The binder covers a largely helical surface on the CARD domain of rat Nucleolar protein 3, where many basic side chains lie alongside several acidic ones and a leucine.

Target sequence: MQERPSETIDRERKRLVETLQADSGLLLDALVARGVLTGPEYEALDALPDAERRVRRLLLLVQSKGEAACQELLRCAQQTVSMPDPAWDWQH

Starting antibody Fv: VH: EVQLVQSGAEVKKPGSSVKVSCKASGGTFRNYLHSWVRQAPGQGLEWMGGIFLLLGSINYAQKFQGRVTITADESTSTAYMELSSLRSEDTAVYYCARTDIEDGLTDSWGQGTLVTVSS VL: NFMLTQPHSVSESPGKTVTISCTRSSGKIDIFDVYWYQQRPGSAPTTVIYRDDKRPSGVPDRFSGSIDSSSNSASLTISGLKTEDEADYYCQSYESTFRLKVFGGGTKLTVL

Here is the predicted structure of the unmutated complex.
């Protein structure tokens, strides 16, 4: 039985918040480019001065959009992290 | 300021059901995880389950799976916990609690509802 | 499923420091957040530590939380003990943010 992308985010929330802060701007750019975030959503997240809060809010926003959005977030996170962790391969 | 106000104490017979309510004032109800925790006399805290409307998430502790139902009415900002097939060991104080998932803080607890199950 | 093990009771004198441990049986303690709750007799619990080491507004800085990965445990430390600190203390953690949450067995703190 395979875990759904939203469940992966729920299980890995602490680690995602810790590792995505440094690359949060690149992650937001990628998510806009893939149609996951709207322009207004991007602007609201980019306006937050605290990277940790930005990531925490991003994770909840993406989870509220459904499983396809969560899958795109996990894929983009793996591609944009400057120091990828081998355990980050959520699909493989 | 946020308050969680629970329904009053109940005395129930074995085999019956109880439904406890928890009305939240303040904050946006759907943005919080609303959890149920019980405490039998002289015992510790036991997590029963919770509901998070923002994500449509309802979850139960395995021990209570099949006997507990957690629901919410967003229009009245009220969460409910129903426990069926009551036994004497279900005698406990039942608490609701509210957690801001973004920062992880449980910032409010209800006053508790004593449910006594006696033959 | 996992368990969180706490000492049943601890005691210490006013003005001194006490540490309450919380050991996780499976899964790594540092991967999942740890919370600490205080419950005075006859009252609902309140949060004294969240996300390992953070204090809610209004909780004095003599309350602190820490994680020891080598022993797979968390600790609540209360310095400058006051008689009002006499309470039951529970740790809590999870395997997912919304699911499979577990409390420790609780520790009764007596301030002599």

All structures and binding outcomes here are computed rather than measured, and may be mistaken. Numbering is sequential along each chain. Binder residues carry VH or VL, and unprefixed residues belong to the target.

At the start, VH faces the helix bearing R56, R57 and L60, while VL mainly faces D10 and K14. Each variant is built on and compared with the incumbent, the best design so far.

## Variant 1

Is the variant with VH G104E and VL T97S predicted to bind more strongly? Yes, it appears to, and it becomes the incumbent.

In CDR-H3, a glycine with no stable contact becomes a glutamate that forms a salt bridge with R56. In CDR-L3, serine rests against D10 without threonine's hydrogen bonds. The new charge pair is the likelier benefit, though the substitutions are not tested separately.

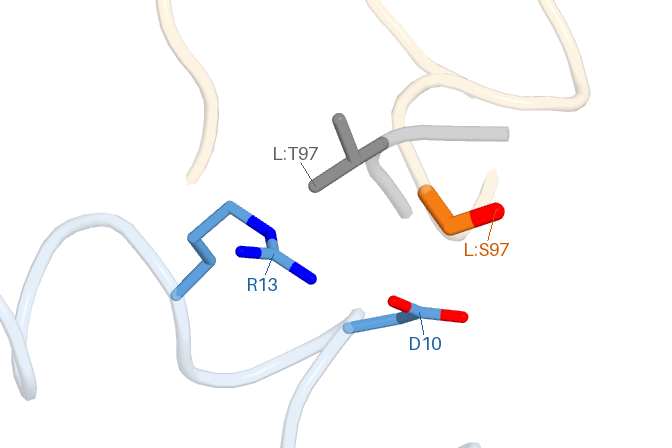
VL T97S is shown near D10 and R13, with the old side chain gray, the new one orange and target residues blue. These views use one predicted model apiece and draw its polar contacts as dashes; some don't hold up in repeat predictions, and the text doesn't count them.

## Variant 2

Would VL F32H with VL R99K make the binder better? Probably not; the prediction is worse.

Histidine in CDR-L1 lies against R11 as phenylalanine does, and lysine in CDR-L3 keeps the salt bridge to D10. VL S97 even gains hydrogen bonds, so the contacts do not explain the decline.

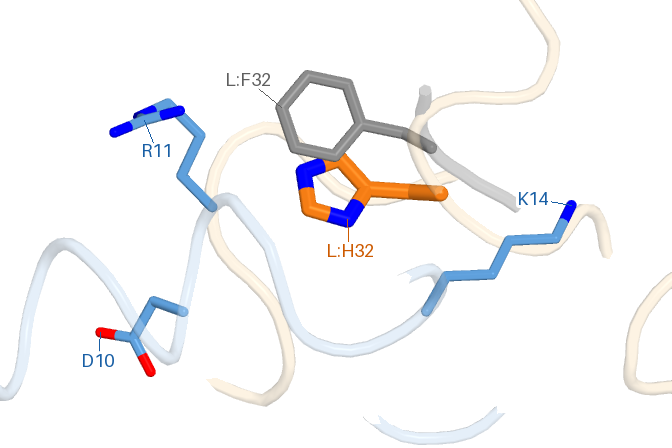
VL F32H is shown with D10, R11 and K14.

## Variant 3

How does VL F32Y compare with the incumbent in predicted affinity? It falls short.

Either ring sits against R11, and no contact is lost. Since histidine also appears in a poorer variant, a more polar ring may suit this spot less, but that is only an inference.

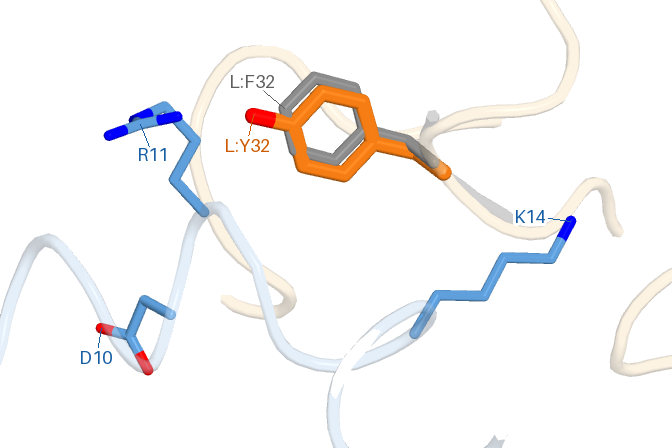
VL F32Y appears beside D10, R11 and K14.

## Variant 4

Is the VH E104Q variant predicted to bind more strongly? No, it is expected to bind more weakly.

Glutamine touches R13 and hydrogen-bonds to R56, but cannot form glutamate's salt bridge. The bridge from VL D33 to K14 also disappears. Glutamine is nearly the same size as glutamate, which suggests that the negative charge matters here.

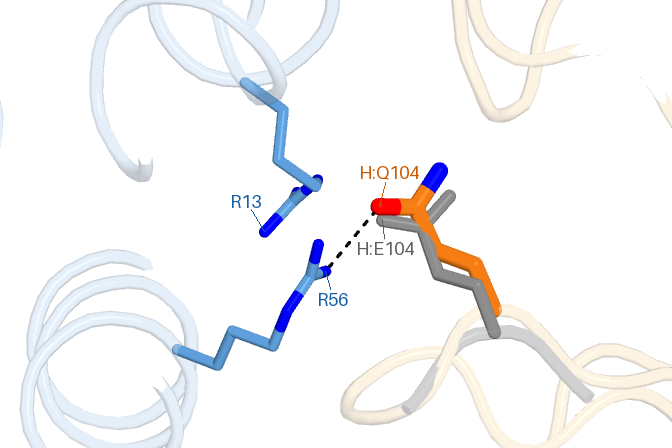
VH E104Q is drawn with R13 and R56.

## Variant 5

Would VH E104Q with VL I31D, VL S97T and VL L100S improve the binder? Probably not; the prediction looks about the same, and the incumbent stays.

Glutamine again trades the R56 salt bridge for a hydrogen bond, while threonine restores hydrogen bonds to D10. VL D31 only grazes K14 and R15, and VL position 100 makes no lasting contact either way. Together, the VL substitutions seem to offset the cost of glutamine.

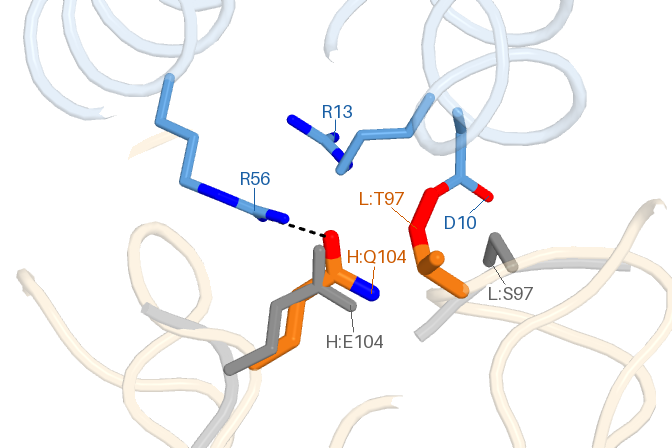
VH E104Q and VL S97T are shown with D10, R13 and R56.

## Variant 6

How does VH L54T with VL F98H compare in modelled affinity? It falls below the incumbent.

Threonine in CDR-H2 gives up a faint contact with S64, and nearby VH F52 leaves L60. Histidine keeps phenylalanine's contact with R13 and adds hydrogen bonds involving D10 and R13. These polar gains may fail to repay the lost hydrophobic packing, though either substitution could be responsible.

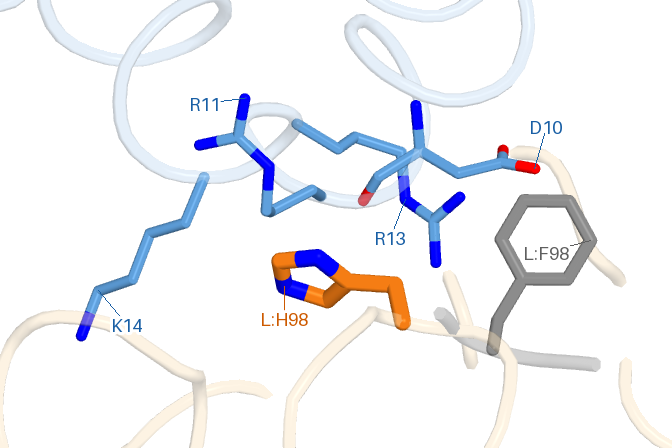
VL F98H appears with D10, R11, R13 and K14.

## Variant 7

Is the variant with VL S97H and VL F98Q predicted to bind more tightly? No, its computed binding is weaker.

Histidine still touches D10, and glutamine stays against R13, adding a hydrogen bond. However, VL R99 now lies close to R13, another positive charge. That repulsion or the loss of the phenyl ring could account for the decline.

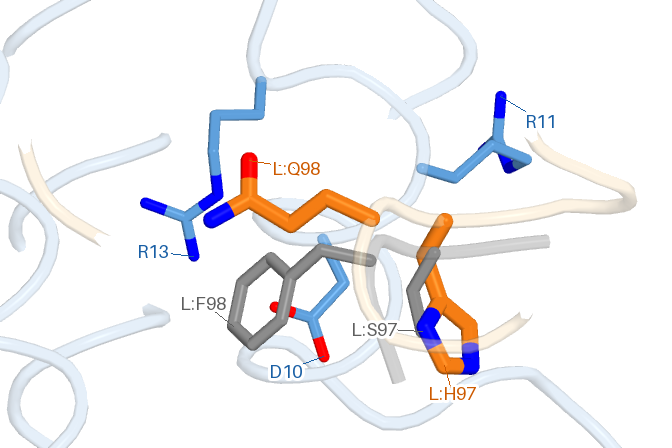
VL F98Q and VL S97H are drawn near D10, R11 and R13.

## Variant 8

Would VH I101V, VH E102Q, VL R51Y and VL F98E make a better binder? Probably not; the prediction is far worse.

This variant cannot be placed reliably on the target, so its contacts are unknown. In the incumbent, VH I101 meets L60, VL F98 meets R13, and salt bridges join VH E102 to R57 and VL R51 to E52. Disturbing them all at once plausibly removes too much support.

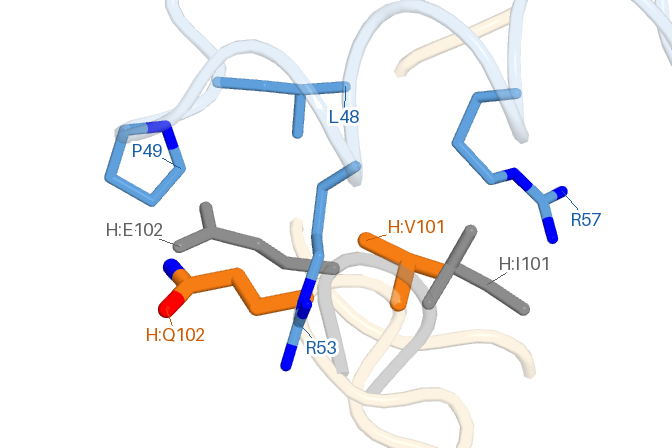
VH E102Q and VH I101V are shown near L48, P49, R53 and R57, with the old binder overlaid on the new pose.

## Variant 9

How does VH I101M compare in predicted affinity? It outperforms the incumbent and is carried forward.

Both side chains press against L60. Methionine is longer and more flexible than branched isoleucine, so it may fit this hydrophobic spot more comfortably. Elsewhere, VL F98 replaces VL S97 in packing against D10.

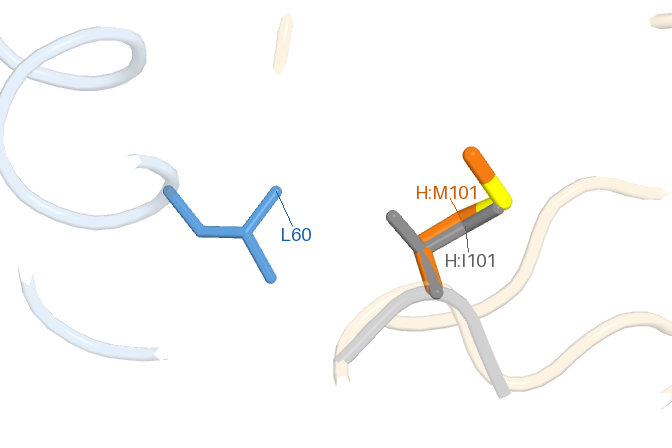
VH I101M is shown beside L60.

## Variant 10

Is the variant with VL D33Y and VL F98L predicted to bind more strongly? No, it appears comparable, and the incumbent holds.

Tyrosine in CDR-L1 loses aspartate's salt bridge to K14, but still lies along that lysine and reaches R56 with a hydrogen bond. Leucine touches E7 instead of D10 and R13, while VH D103 gains a salt bridge to R53. Gains and losses seem to cancel.

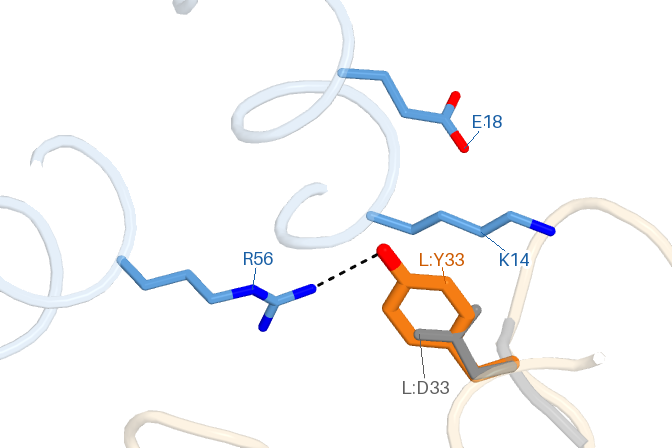
VL D33Y is drawn with K14, E18 and R56.

## Variant 11

Would VH T28S, VH M101I, VH L105V and VL F32E improve the binder? Probably not; it looks worse in the prediction.

VH positions 28 and 105 have no stable target contact before or after, and isoleucine reverses the favorable substitution at L60. VL E32 turns a glancing contact into a backbone hydrogen bond with K14.

Although VH D103 gains salt bridges, those from VH E104 to R56 and VL R51 to E52 break. These losses and the missing methionine may outweigh the gains.

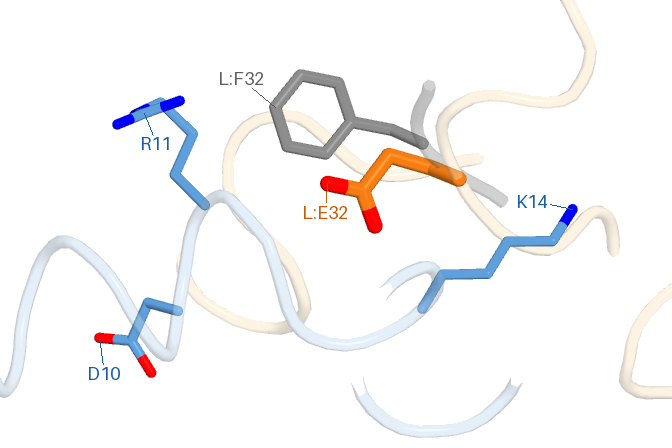
VL F32E appears with D10, R11 and K14.

## Variant 12

How does VH H34Y with VL D30S, VL D33Y and VL F98L compare in computed affinity? It surpasses the incumbent, and all four substitutions are kept.

VL Y33 again exchanges the K14 salt bridge for a hydrogen bond to R56, and VH D103 again pairs with R53. This time VL L98 stays against D10 and adds a backbone hydrogen bond.

Only VH H34Y and VL D30S distinguish this design from variant 10, so one or both seem to tip the balance. Their contacts do not show how: VH position 34 never settles against the target, and VL S30 simply keeps the backbone hydrogen bond to K14.

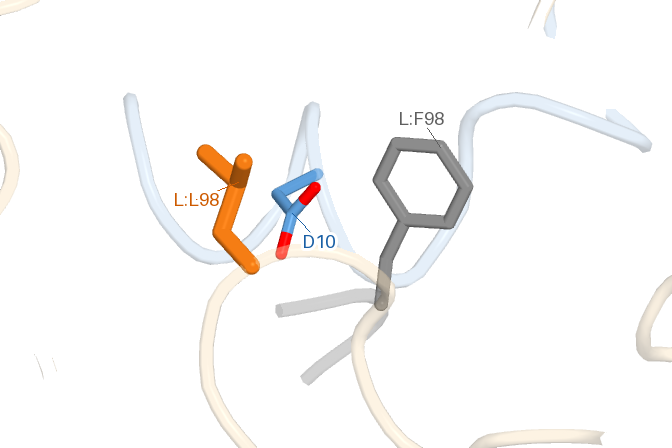
VL F98L is shown at D10, with the old binder overlaid on the new pose.

## Variant 13

Is the variant with VH L55T, VH M101N, VL D52Y and VL S97R predicted to bind more strongly? No, it is expected to bind far more weakly.

No dependable structure of the complex emerges, leaving only the old contacts as a guide. Polar residues replace the hydrophobic ones at Q63, S64 and L60. K14 loses its acidic partner in CDR-L2, and a bulky arginine replaces the serine that hydrogen-bonds to D10. Any of these could contribute.

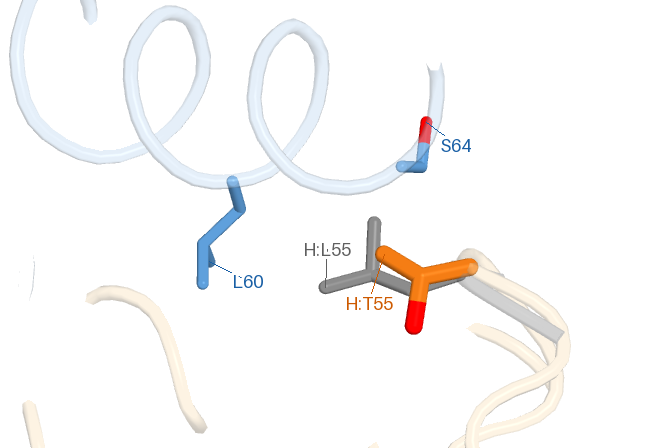
VH L55T is shown near L60 and S64, with the old binder superimposed on the new pose.

## Variant 14

Would VH D103E with VL I31D, VL F32Y and VL Y33D make the binder better? Probably not; the prediction is essentially unchanged, so the incumbent remains.

VH E103 loses the R53 salt bridge, and VL D33 lacks tyrosine's hydrogen bond to R56. In exchange, two marginal positions engage: VL D31 forms a salt bridge with R15, and VL Y32 a backbone hydrogen bond with K14. The trade appears even.

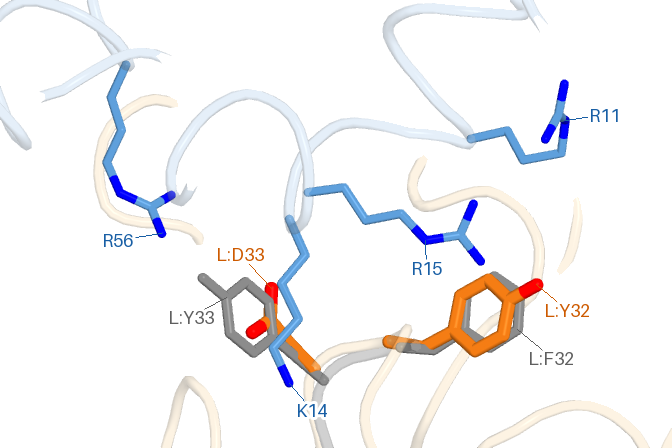
VL F32Y and VL Y33D are drawn with R11, K14, R15 and R56.

## What the predictions favor

Variant 12 is the best overall, predicted to be far better than the start and with a confidently modelled interface. It carries H34Y, I101M and G104E in VH, and D30S, D33Y, T97S and F98L in VL.

Final sequences: VH: EVQLVQSGAEVKKPGSSVKVSCKASGGTFRNYLYSWVRQAPGQGLEWMGGIFLLLGSINYAQKFQGRVTITADESTSTAYMELSSLRSEDTAVYYCARTDMEDELTDSWGQGTLVTVSS VL: NFMLTQPHSVSESPGKTVTISCTRSSGKISIFYVYWYQQRPGSAPTTVIYRDDKRPSGVPDRFSGSIDSSSNSASLTISGLKTEDEADYYCQSYESSLRLKVFGGGTKLTVL

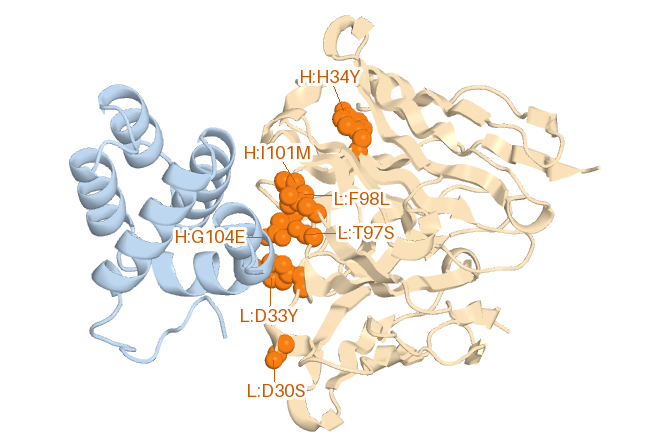
The whole final complex shows the target in pale blue, the binder in pale orange and side chains that differ from the start as orange spheres.

The predictions favor an acidic CDR-H3 facing the target's arginines. VH E102 pairs with R53 and R57, VH D103 with R53, and VH E104, the best supported, with R56. Beside these, hydrophobic side chains fit: VH M101 and VH F52 on L60, with VH L54 and VH L55 around S64.

Across the rest of the site, VL R51 and VL D52 supply opposite charges for E52 and K14, while VL Y33 spans K14 and R56, although aspartate serves comparably in some combinations. Small hydroxyl side chains at VL 96 and VL 97 hydrogen-bond to D10, next to a nonpolar residue at VL 98.

The predictions discourage neutralizing VH E104 or placing tyrosine at VL 32 without compensating changes. Less certainly, because the substitutions come in groups, they also disfavor polar residues at VL 98 and removing salt bridges together with the packing around L60.